# Interface mutations in a minibinder against a Myxococcota glutaredoxin

The target, a glutaredoxin from Myxococcota: MKLALYKYDTCGYCARVLRTIRSMGLEDRIELRDVLRDPARREELFEARGRGTVPVLRIEDDAGAVRWMGESRDIVTWLETTFG

The starting binder, 94 residues long: SRVKKEYKQTLKDFKEKIAELKKKFEELEKEKPKLKKKIKKVGKVMFGAGDAFYKEAQELLRKGMLSEKVLRKARITAAFFVENLEDQPEFFAN

Folding the sequences together gives this model.
């Protein structure tokens, strides 16, 4: 399972998700993709979701199937349920 | 051309929306004085980057260096800044 978080540094909602990642020790399991500094990352986010709001968690399973989860509350709940 | 016309419209809409959002951020700073520093930091970063985008986009228009790809990237970049800045009043209000 491959995990990537789309975020930018001053994003308040992103900070909530990042705090959860840190408190659960998941830093090495979740790749960070900066949508402000990297236009390619915001372009792929738009292609997948039709909009560029962050945070978004990209979840790739072992078969290569991809989920795109928005909303910081939902992402936090998913992390806590999955790794908690 | 269609590309040029749509590109101009994209930039016009972006500029108008950013002006509205700058006013909302100024009002938010007054409503949330304890968060003023954080609100200013978000604005400085995001409005600064948005203004740089606008300047570069206007230069491409002036030089006539437009294409479907350039238009698509401009639409994505404009929407990115507007949509993410629109989220901030709600975040700071909670």
């Amino acid at each position: 399972m491959k995990l990537a978080l789309y975020k930018y540094d001053t994003c308040g909602y992103c900070a909530r998700v990042l705090r959860t990642i840190r408190s659960m020790g998941l830093e090495d399991r979740i790749e960070l993709r900066d949508v402000l500094r990297d236009p390619a990352r915001r372009e792929e986010l738009f292609e997948a979701r039709g909009r560029g709001t962050v945070p978004v968690l990209r979840i790739e399973d072992d078969a290569g199937a991809v989920r795109w989860m928005g909303e910081s509350r939902d992402i936090v709940t998913w992390l806590e349920t999955t790794f908690g | 051309s269609r590309v040029k016309k749509e590109y101009k419209q994209t930039l016009k809409d972006f500029k108008e929306k950013i002006a509205e959002l700058k006013k909302k951020f100024e009002e938010l700073e007054k409503e949330k004085p304890k968060l003023k520093k954080k609100i200013k930091k978000v604005g400085k970063v995001m409005f600064g980057a948005g203004d740089a985008f606008y300047k570069e986009a206007q230069e491409l228009l002036r030089k006539g260096m437009l294409s479907e790809k350039v238009l698509r990237k401009a639409r994505i970049t404009a929407a990115f800044f507007v949509e993410n800045l629109e989220d901030q009043p709600e975040f700071f209000a909670n």

The site on the target combined loop residues (Tyr8, Thr10, Cys11, Val35, Leu36 and Arg51 to Val54) with helical ones (Gly12, Tyr13, Arg16, Arg42, Glu43, Phe46 and Glu47). The binder lay across it with helix 3, while helix 2 met the target's Tyr8, Thr10 and Leu36.

All structures and effects described here were predicted by computation, and none was tested experimentally. Each variant was built on and compared with the reference, the best design up to that point, which was initially the starting binder.

## Arg72→Lys and Lys73→Arg

In helix 3, Arg72 formed a salt bridge with the target's Glu47, and Lys73 rested against its Glu43. Exchanging the two was predicted to be harmless, and the reference was unchanged. Lys72 kept the bridge to Glu47, and Arg73 formed one with Glu43. Either basic side chain apparently suited this acidic edge.

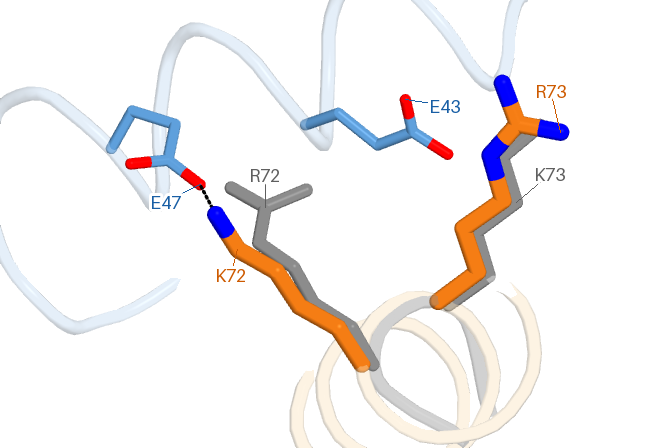
Arg72→Lys and Lys73→Arg beside the target's Glu43 and Glu47, with old side chains in gray, new ones in orange and target residues in blue. Dashes in these pictures mark polar contacts in a single prediction; some don't hold up in repeat predictions, and the text doesn't count them.

## Phe80→Trp and Asn84→Leu

Phe80, in helix 3, sat among the target's Val35, Leu36, Arg42, Phe46 and Gly52. A turn further along, Asn84 lay against the target's Tyr8 and hydrogen-bonded to the backbone of Gly52 and Val54. The variant was expected to reduce affinity sharply and was discarded.

Trp80 kept the same neighbors and added a hydrogen bond to the Gly52 backbone, but Leu84 only grazed Tyr8 and Leu36. The binder's Ile76 and Ala79 also lost contacts. Leucine's side chain cannot hydrogen-bond, which was a likely cost, although the larger ring may have contributed.

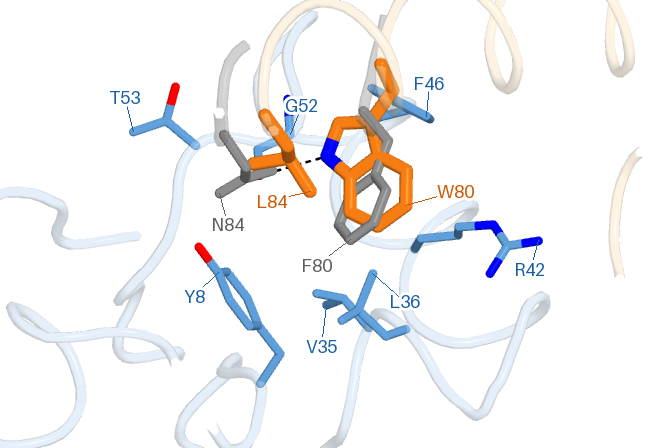
Phe80→Trp and Asn84→Leu with the target's Tyr8, Val35, Leu36, Phe46 and Gly52.

## Ile76→Phe and Phe80→Leu

Ile76 lay against the target's Glu43 and Phe46, one helical turn before the Phe80 pocket. These mutations were predicted to weaken binding greatly, and neither was kept. Phe76 reached the target's Leu45, Phe46, Arg51 and Gly52, while Leu80 touched only Val35 and Arg42. The binder's Glu83 lost its hydrogen bond to Gly52. A bulky ring at position 76 may have changed how the helix sat, but the mutations were not separated.

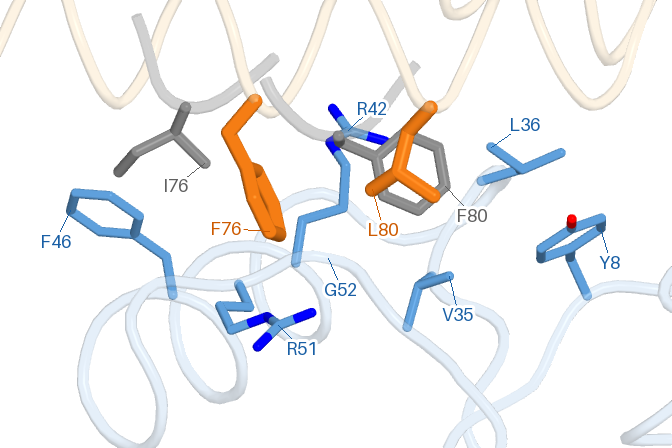
Ile76→Phe and Phe80→Leu near the target's Val35, Arg42, Phe46, Arg51 and Gly52.

## Phe80→Arg and Gln88→Glu

Phe80 filled the largely nonpolar pocket, whereas Gln88, later in helix 3, only brushed the target's Tyr8 and Gly12. This pair was expected to hurt badly and was dropped. No reliable bound arrangement emerged, so new contacts could not be assigned. Burying a positive charge beside the target's Arg42 was a plausible cause.

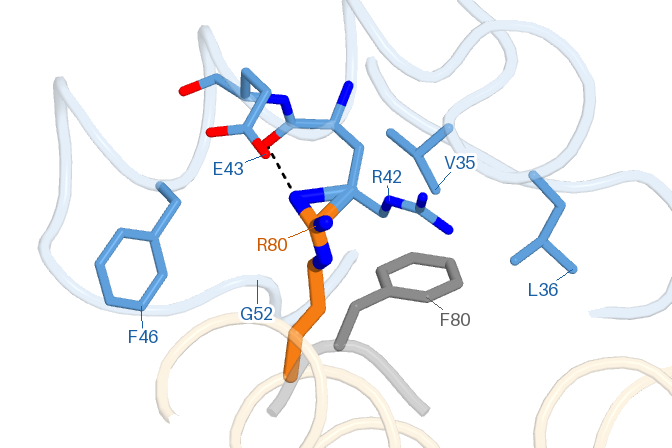
Phe80→Arg among the target's Val35, Leu36, Arg42 and Phe46.

## Glu90→Val

Glu90, near the end of helix 3, made marginal contact with the target's Tyr13. Valine was expected to leave affinity about the same, so the reference stood. It was just as peripheral, suggesting that this position contributed little to the interface.

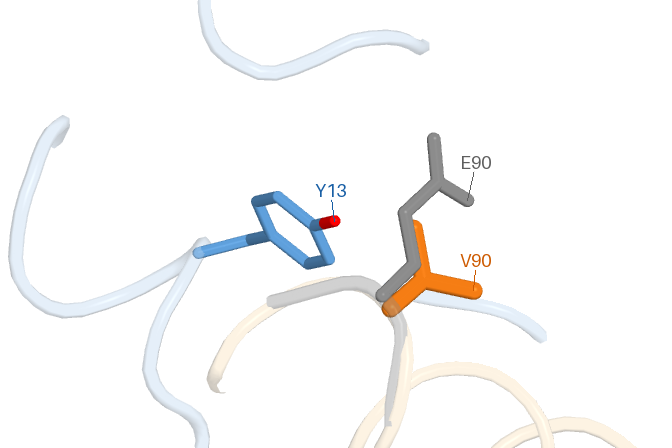
Glu90→Val beside the target's Tyr13.

## Asp87→Gln

Asp87, in helix 3, only skimmed the target's Tyr13 and Thr53. Glutamine was predicted to strengthen binding, and this variant became the reference. Gln87 settled against Tyr13, and the binder's Lys73 gained a salt bridge with the target's Glu43. The longer, neutral side chain probably reached the aromatic ring more easily and cost less to remove from water than a carboxylate.

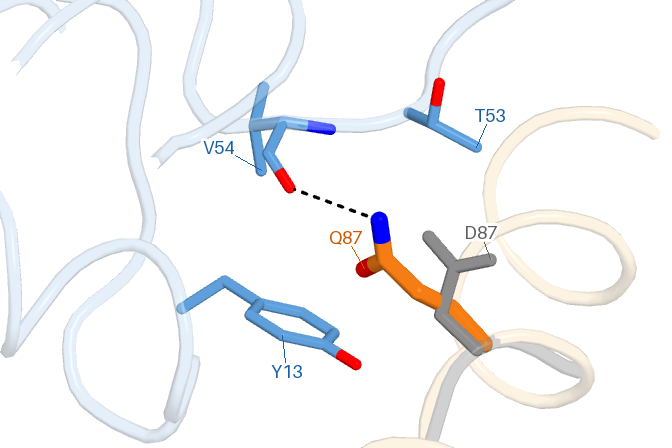
Asp87→Gln with the target's Tyr13, Thr53 and Val54.

## Val45→Phe and Asn84→Asp

Val45, in helix 2, touched the target's Thr10, while Asn84 bonded to the backbone of its Gly52 and Val54. Together the mutations were predicted to be very harmful, and they were rejected. The binder could not be placed with confidence. Aspartate resembles asparagine in shape but cannot donate a hydrogen bond to a backbone carbonyl. That loss, crowding by Phe45, or both could have been responsible.

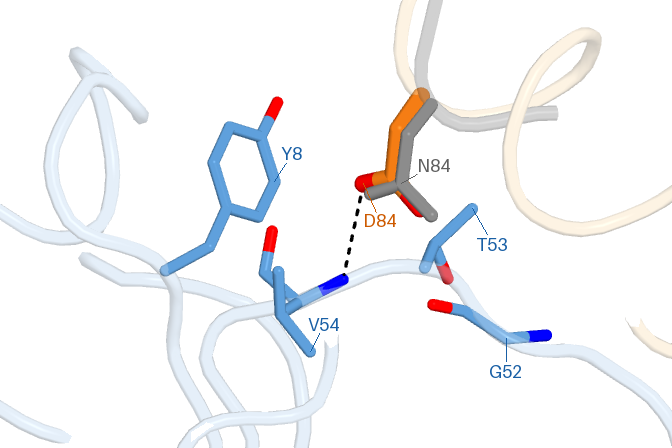
Asn84→Asp beside the target's Tyr8, Gly52, Thr53 and Val54.

## Glu83→Ala

Glu83, in helix 3, lay along the target's Arg51 and hydrogen-bonded to the Gly52 backbone. Shortening it was expected to reduce affinity, so glutamate stayed. Ala83 lost these interactions and only just reached Thr53. The loop appeared to favor a longer side chain with a polar tip.

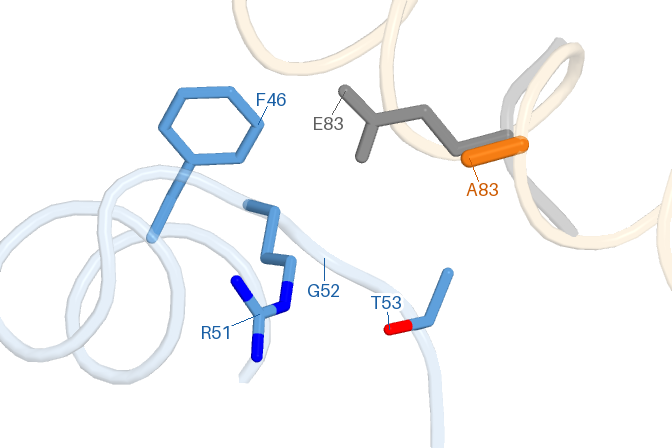
Glu83→Ala near the target's Arg51, Gly52 and Thr53.

## Phe91→His

At the end of helix 3, Phe91 covered the target's Gly12, Tyr13 and Arg16, and its backbone hydrogen-bonded to Tyr13. Histidine was predicted to weaken binding and was not adopted. It still met Gly12 and Tyr13 but lost the Arg16 contact and the hydrogen bond. The smaller, more polar ring probably covered this surface less well.

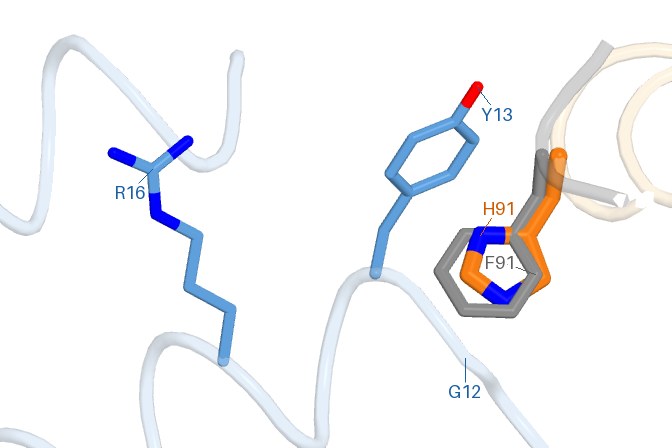
Phe91→His against the target's Gly12, Tyr13 and Arg16.

## Phe81→Asn and Glu83→Asp

Phe81, in helix 3, rested on the target's Leu36, and Glu83 engaged its Arg51 and Gly52. A large reduction in affinity was expected, and the reference was retained. Asn81 had no stable target contact. Asp83 kept the bond to Gly52 but no longer lay along Arg51. Lost packing at either position, or both, could have explained the result.

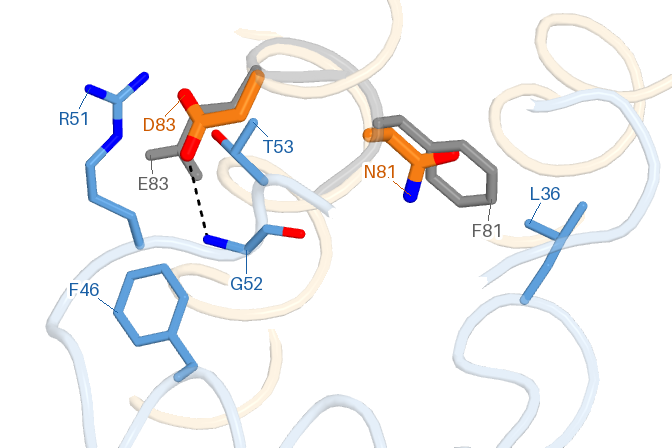
Phe81→Asn and Glu83→Asp with the target's Leu36, Arg51 and Gly52.

## Ala49→Gly and Ile76→Thr

Ala49, in helix 2, lightly touched the target's Leu36, while Ile76 met its Glu43 and Phe46. The combination was expected to hurt and was set aside. Gly49 lost contact, and Thr76 retained only Phe46. Elsewhere, the binder's Val42 replaced Val45 against the target's Thr10, and Gln88 lost a hydrogen bond it had made to the target's Tyr8 in the reference. Both mutations removed nonpolar surface, and glycine may also have loosened helix 2.

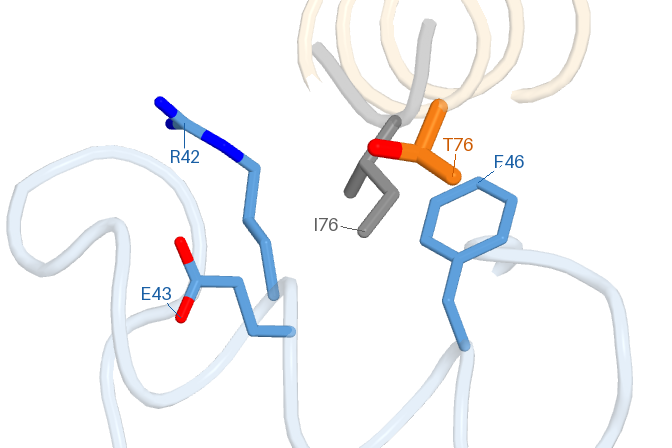
Ala49→Gly was paired with Ile76→Thr, of which the latter is shown beside the target's Arg42, Glu43 and Phe46.

## Lys41→Asn

In this reference, Lys41 of helix 2 was only just in contact with the target's Thr10. Asparagine was predicted to be harmless but offered no gain, and it was not kept. Its contact was equally faint. The salt bridge from the binder's Lys73 to the target's Glu43 disappeared, apparently at little cost.

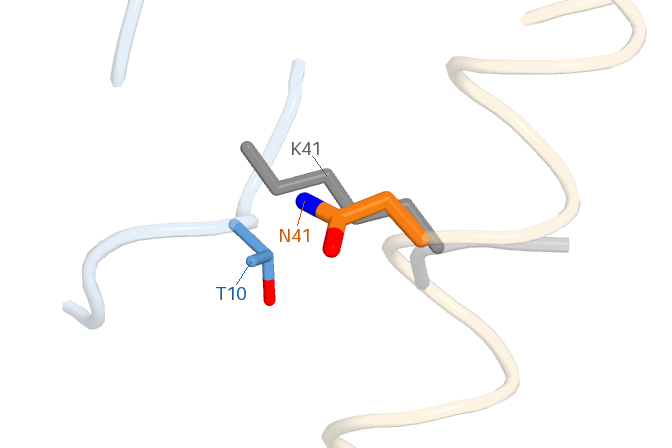
Lys41→Asn next to the target's Thr10.

## Glu83→Gln and Gln88→Glu

Glu83 contacted the target's Arg51 and Gly52, and Gln88 hydrogen-bonded to its Tyr8. This variant was expected to enhance affinity and became the reference, carrying Gln87 with it.

Gln83 preserved the glutamate's contacts, suggesting that length and hydrogen bonding mattered more there than charge. Glu88 kept the Tyr8 bond and added one to the Gly12 backbone, where a carboxylate could accept from an amide group. The binder's Val42 also reached the target's Thr10. The gain could not be assigned to either mutation, but it pointed to Arg80 as the likelier problem in the earlier variant containing Glu88.

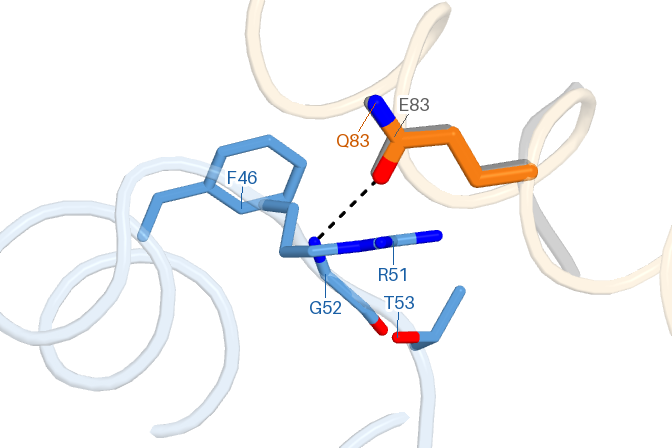
Glu83→Gln near the target's Arg51, Gly52 and Thr53.

## Thr77→Asp

Thr77, in helix 3, sat just within reach of the target's Arg42. Aspartate was expected neither to help nor to hurt, and threonine remained. Asp77 formed a salt bridge with Arg42, but the binder's Lys73 came close to the same arginine. Repulsion between those positive charges may have offset the gain.

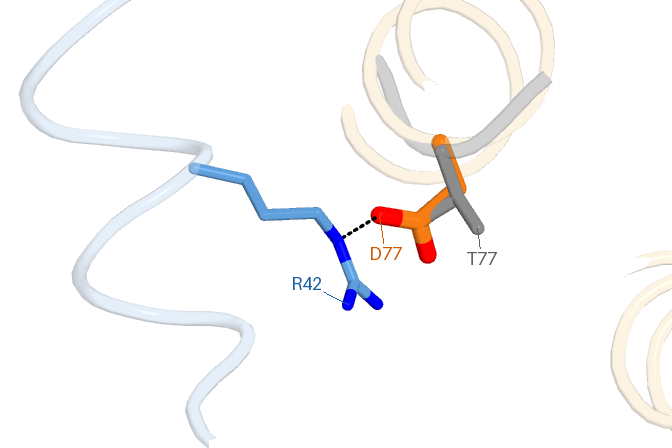
Thr77→Asp beside the target's Arg42.

## Ala49→Tyr and Asn84→Thr

Ala49 grazed the target's Leu36, and Asn84 linked the binder to the target's Gly52 and Val54 backbone. The pair was predicted to weaken binding severely and was discarded. Tyr49 gained packing against Leu36. Thr84 still touched Tyr8 but lost the backbone bonds, and Glu88 lost its bond to the target's Gly12. Threonine was probably too short to replace the amide, though Tyr49 may also have displaced helix 2, whose Lys41 and Val42 left the target's Thr10.

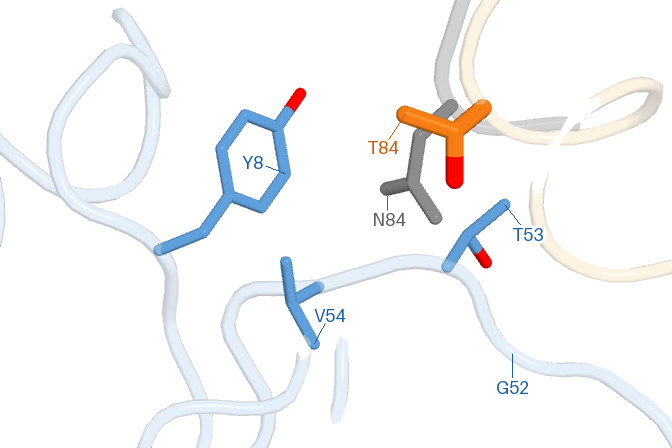
Asn84→Thr with the target's Tyr8, Gly52, Thr53 and Val54.

## Lys41→Arg and Gly50→Ala

In helix 2, Lys41 now rested on the target's Thr10, while Gly50 had no stable target contact. These mutations were predicted to be harmless, leaving the reference in place. Arg41 kept the Thr10 contact, and Ala50 stayed off the target. Both positions appeared tolerant of conservative change.

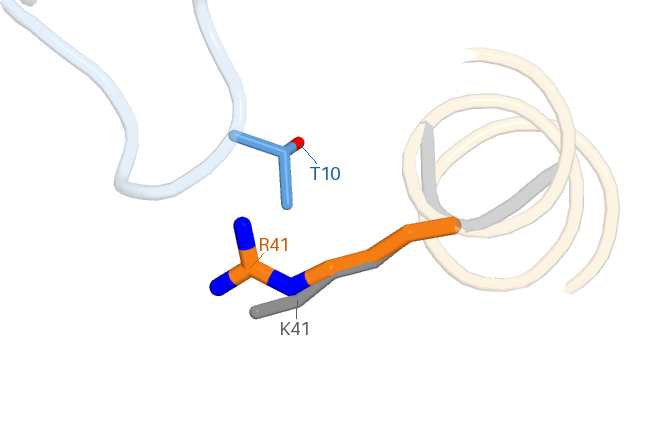
Lys41→Arg against the target's Thr10.

## Phe80→Leu and Phe81→Leu

Phe80 contacted the target's Val35, Leu36, Arg42 and Phe46, and Phe81 lay on Leu36. Little change in affinity was expected with the leucines, and the phenylalanines were retained. Leu80 met Val35, Arg42, Phe46 and Gly52, while Leu81 only brushed Leu36. The binder's Ile76 and Thr77 gained contacts with Arg42, perhaps compensating. The pocket thus seemed not to require an aromatic ring, which made Phe76 the likelier cause of the earlier loss with Leu80, although the backgrounds differed.

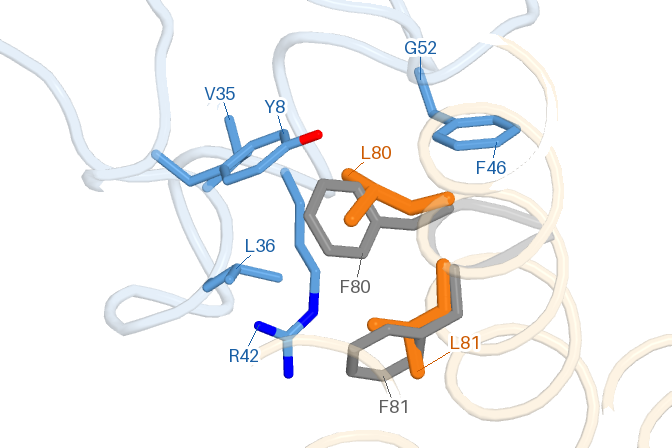
Phe80→Leu and Phe81→Leu with the target's Val35, Leu36, Arg42, Phe46 and Gly52.

## The best design

The best design carried Glu83→Gln, Asp87→Gln and Gln88→Glu, all in helix 3. It was predicted to bind far more strongly than the starting binder, with a confidently modelled interface in which Gln87 also hydrogen-bonded to the backbone of the target's Val54.

Its sequence: SRVKKEYKQTLKDFKEKIAELKKKFEELEKEKPKLKKKIKKVGKVMFGAGDAFYKEAQELLRKGMLSEKVLRKARITAAFFVQNLEQEPEFFAN

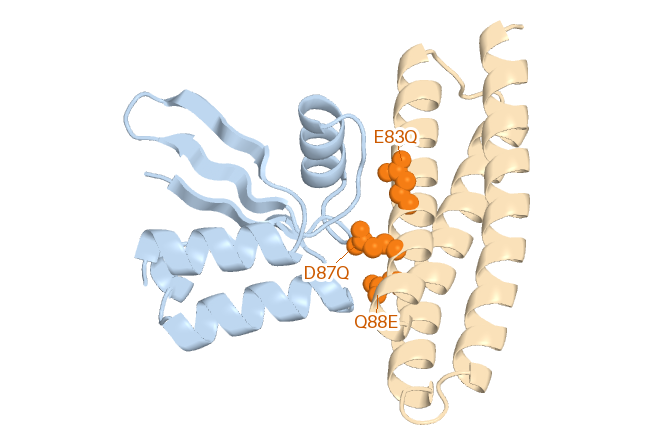
The whole complex, with the target in pale blue, the binder in pale orange and the side chains that differ from the start as orange spheres.

## What the predictions favored

The predictions favored a helix with nonpolar side chains over the target's Val35, Leu36 and Phe46. Binder position 76 suited isoleucine, and positions 80 and 81 accepted phenylalanines or a pair of leucines. Phe91 was preferred to histidine over the target's Gly12, Tyr13 and Arg16.

Between these patches, the favored side chains were polar ones that reached the target's backbone. Asn84 bonded to Gly52 and Val54, and every variant replacing it fared far worse, although each carried a second mutation. Position 83 suited a long polar residue along Arg51, position 87 a glutamine against Tyr13, and position 88, in combination with Gln83, a glutamate near Tyr8 and Gly12.

Binder positions 41, 50, 72, 73, 77 and 90 tolerated the changes tried, and added salt bridges at the edge did not by themselves bring a predicted gain. The predictions argued against shortening position 83 or replacing Phe91 with histidine. On the weaker evidence of paired mutations, they also disfavored replacing Asn84, a positive charge at 80, phenylalanine or threonine at 76, and a small polar residue at 81.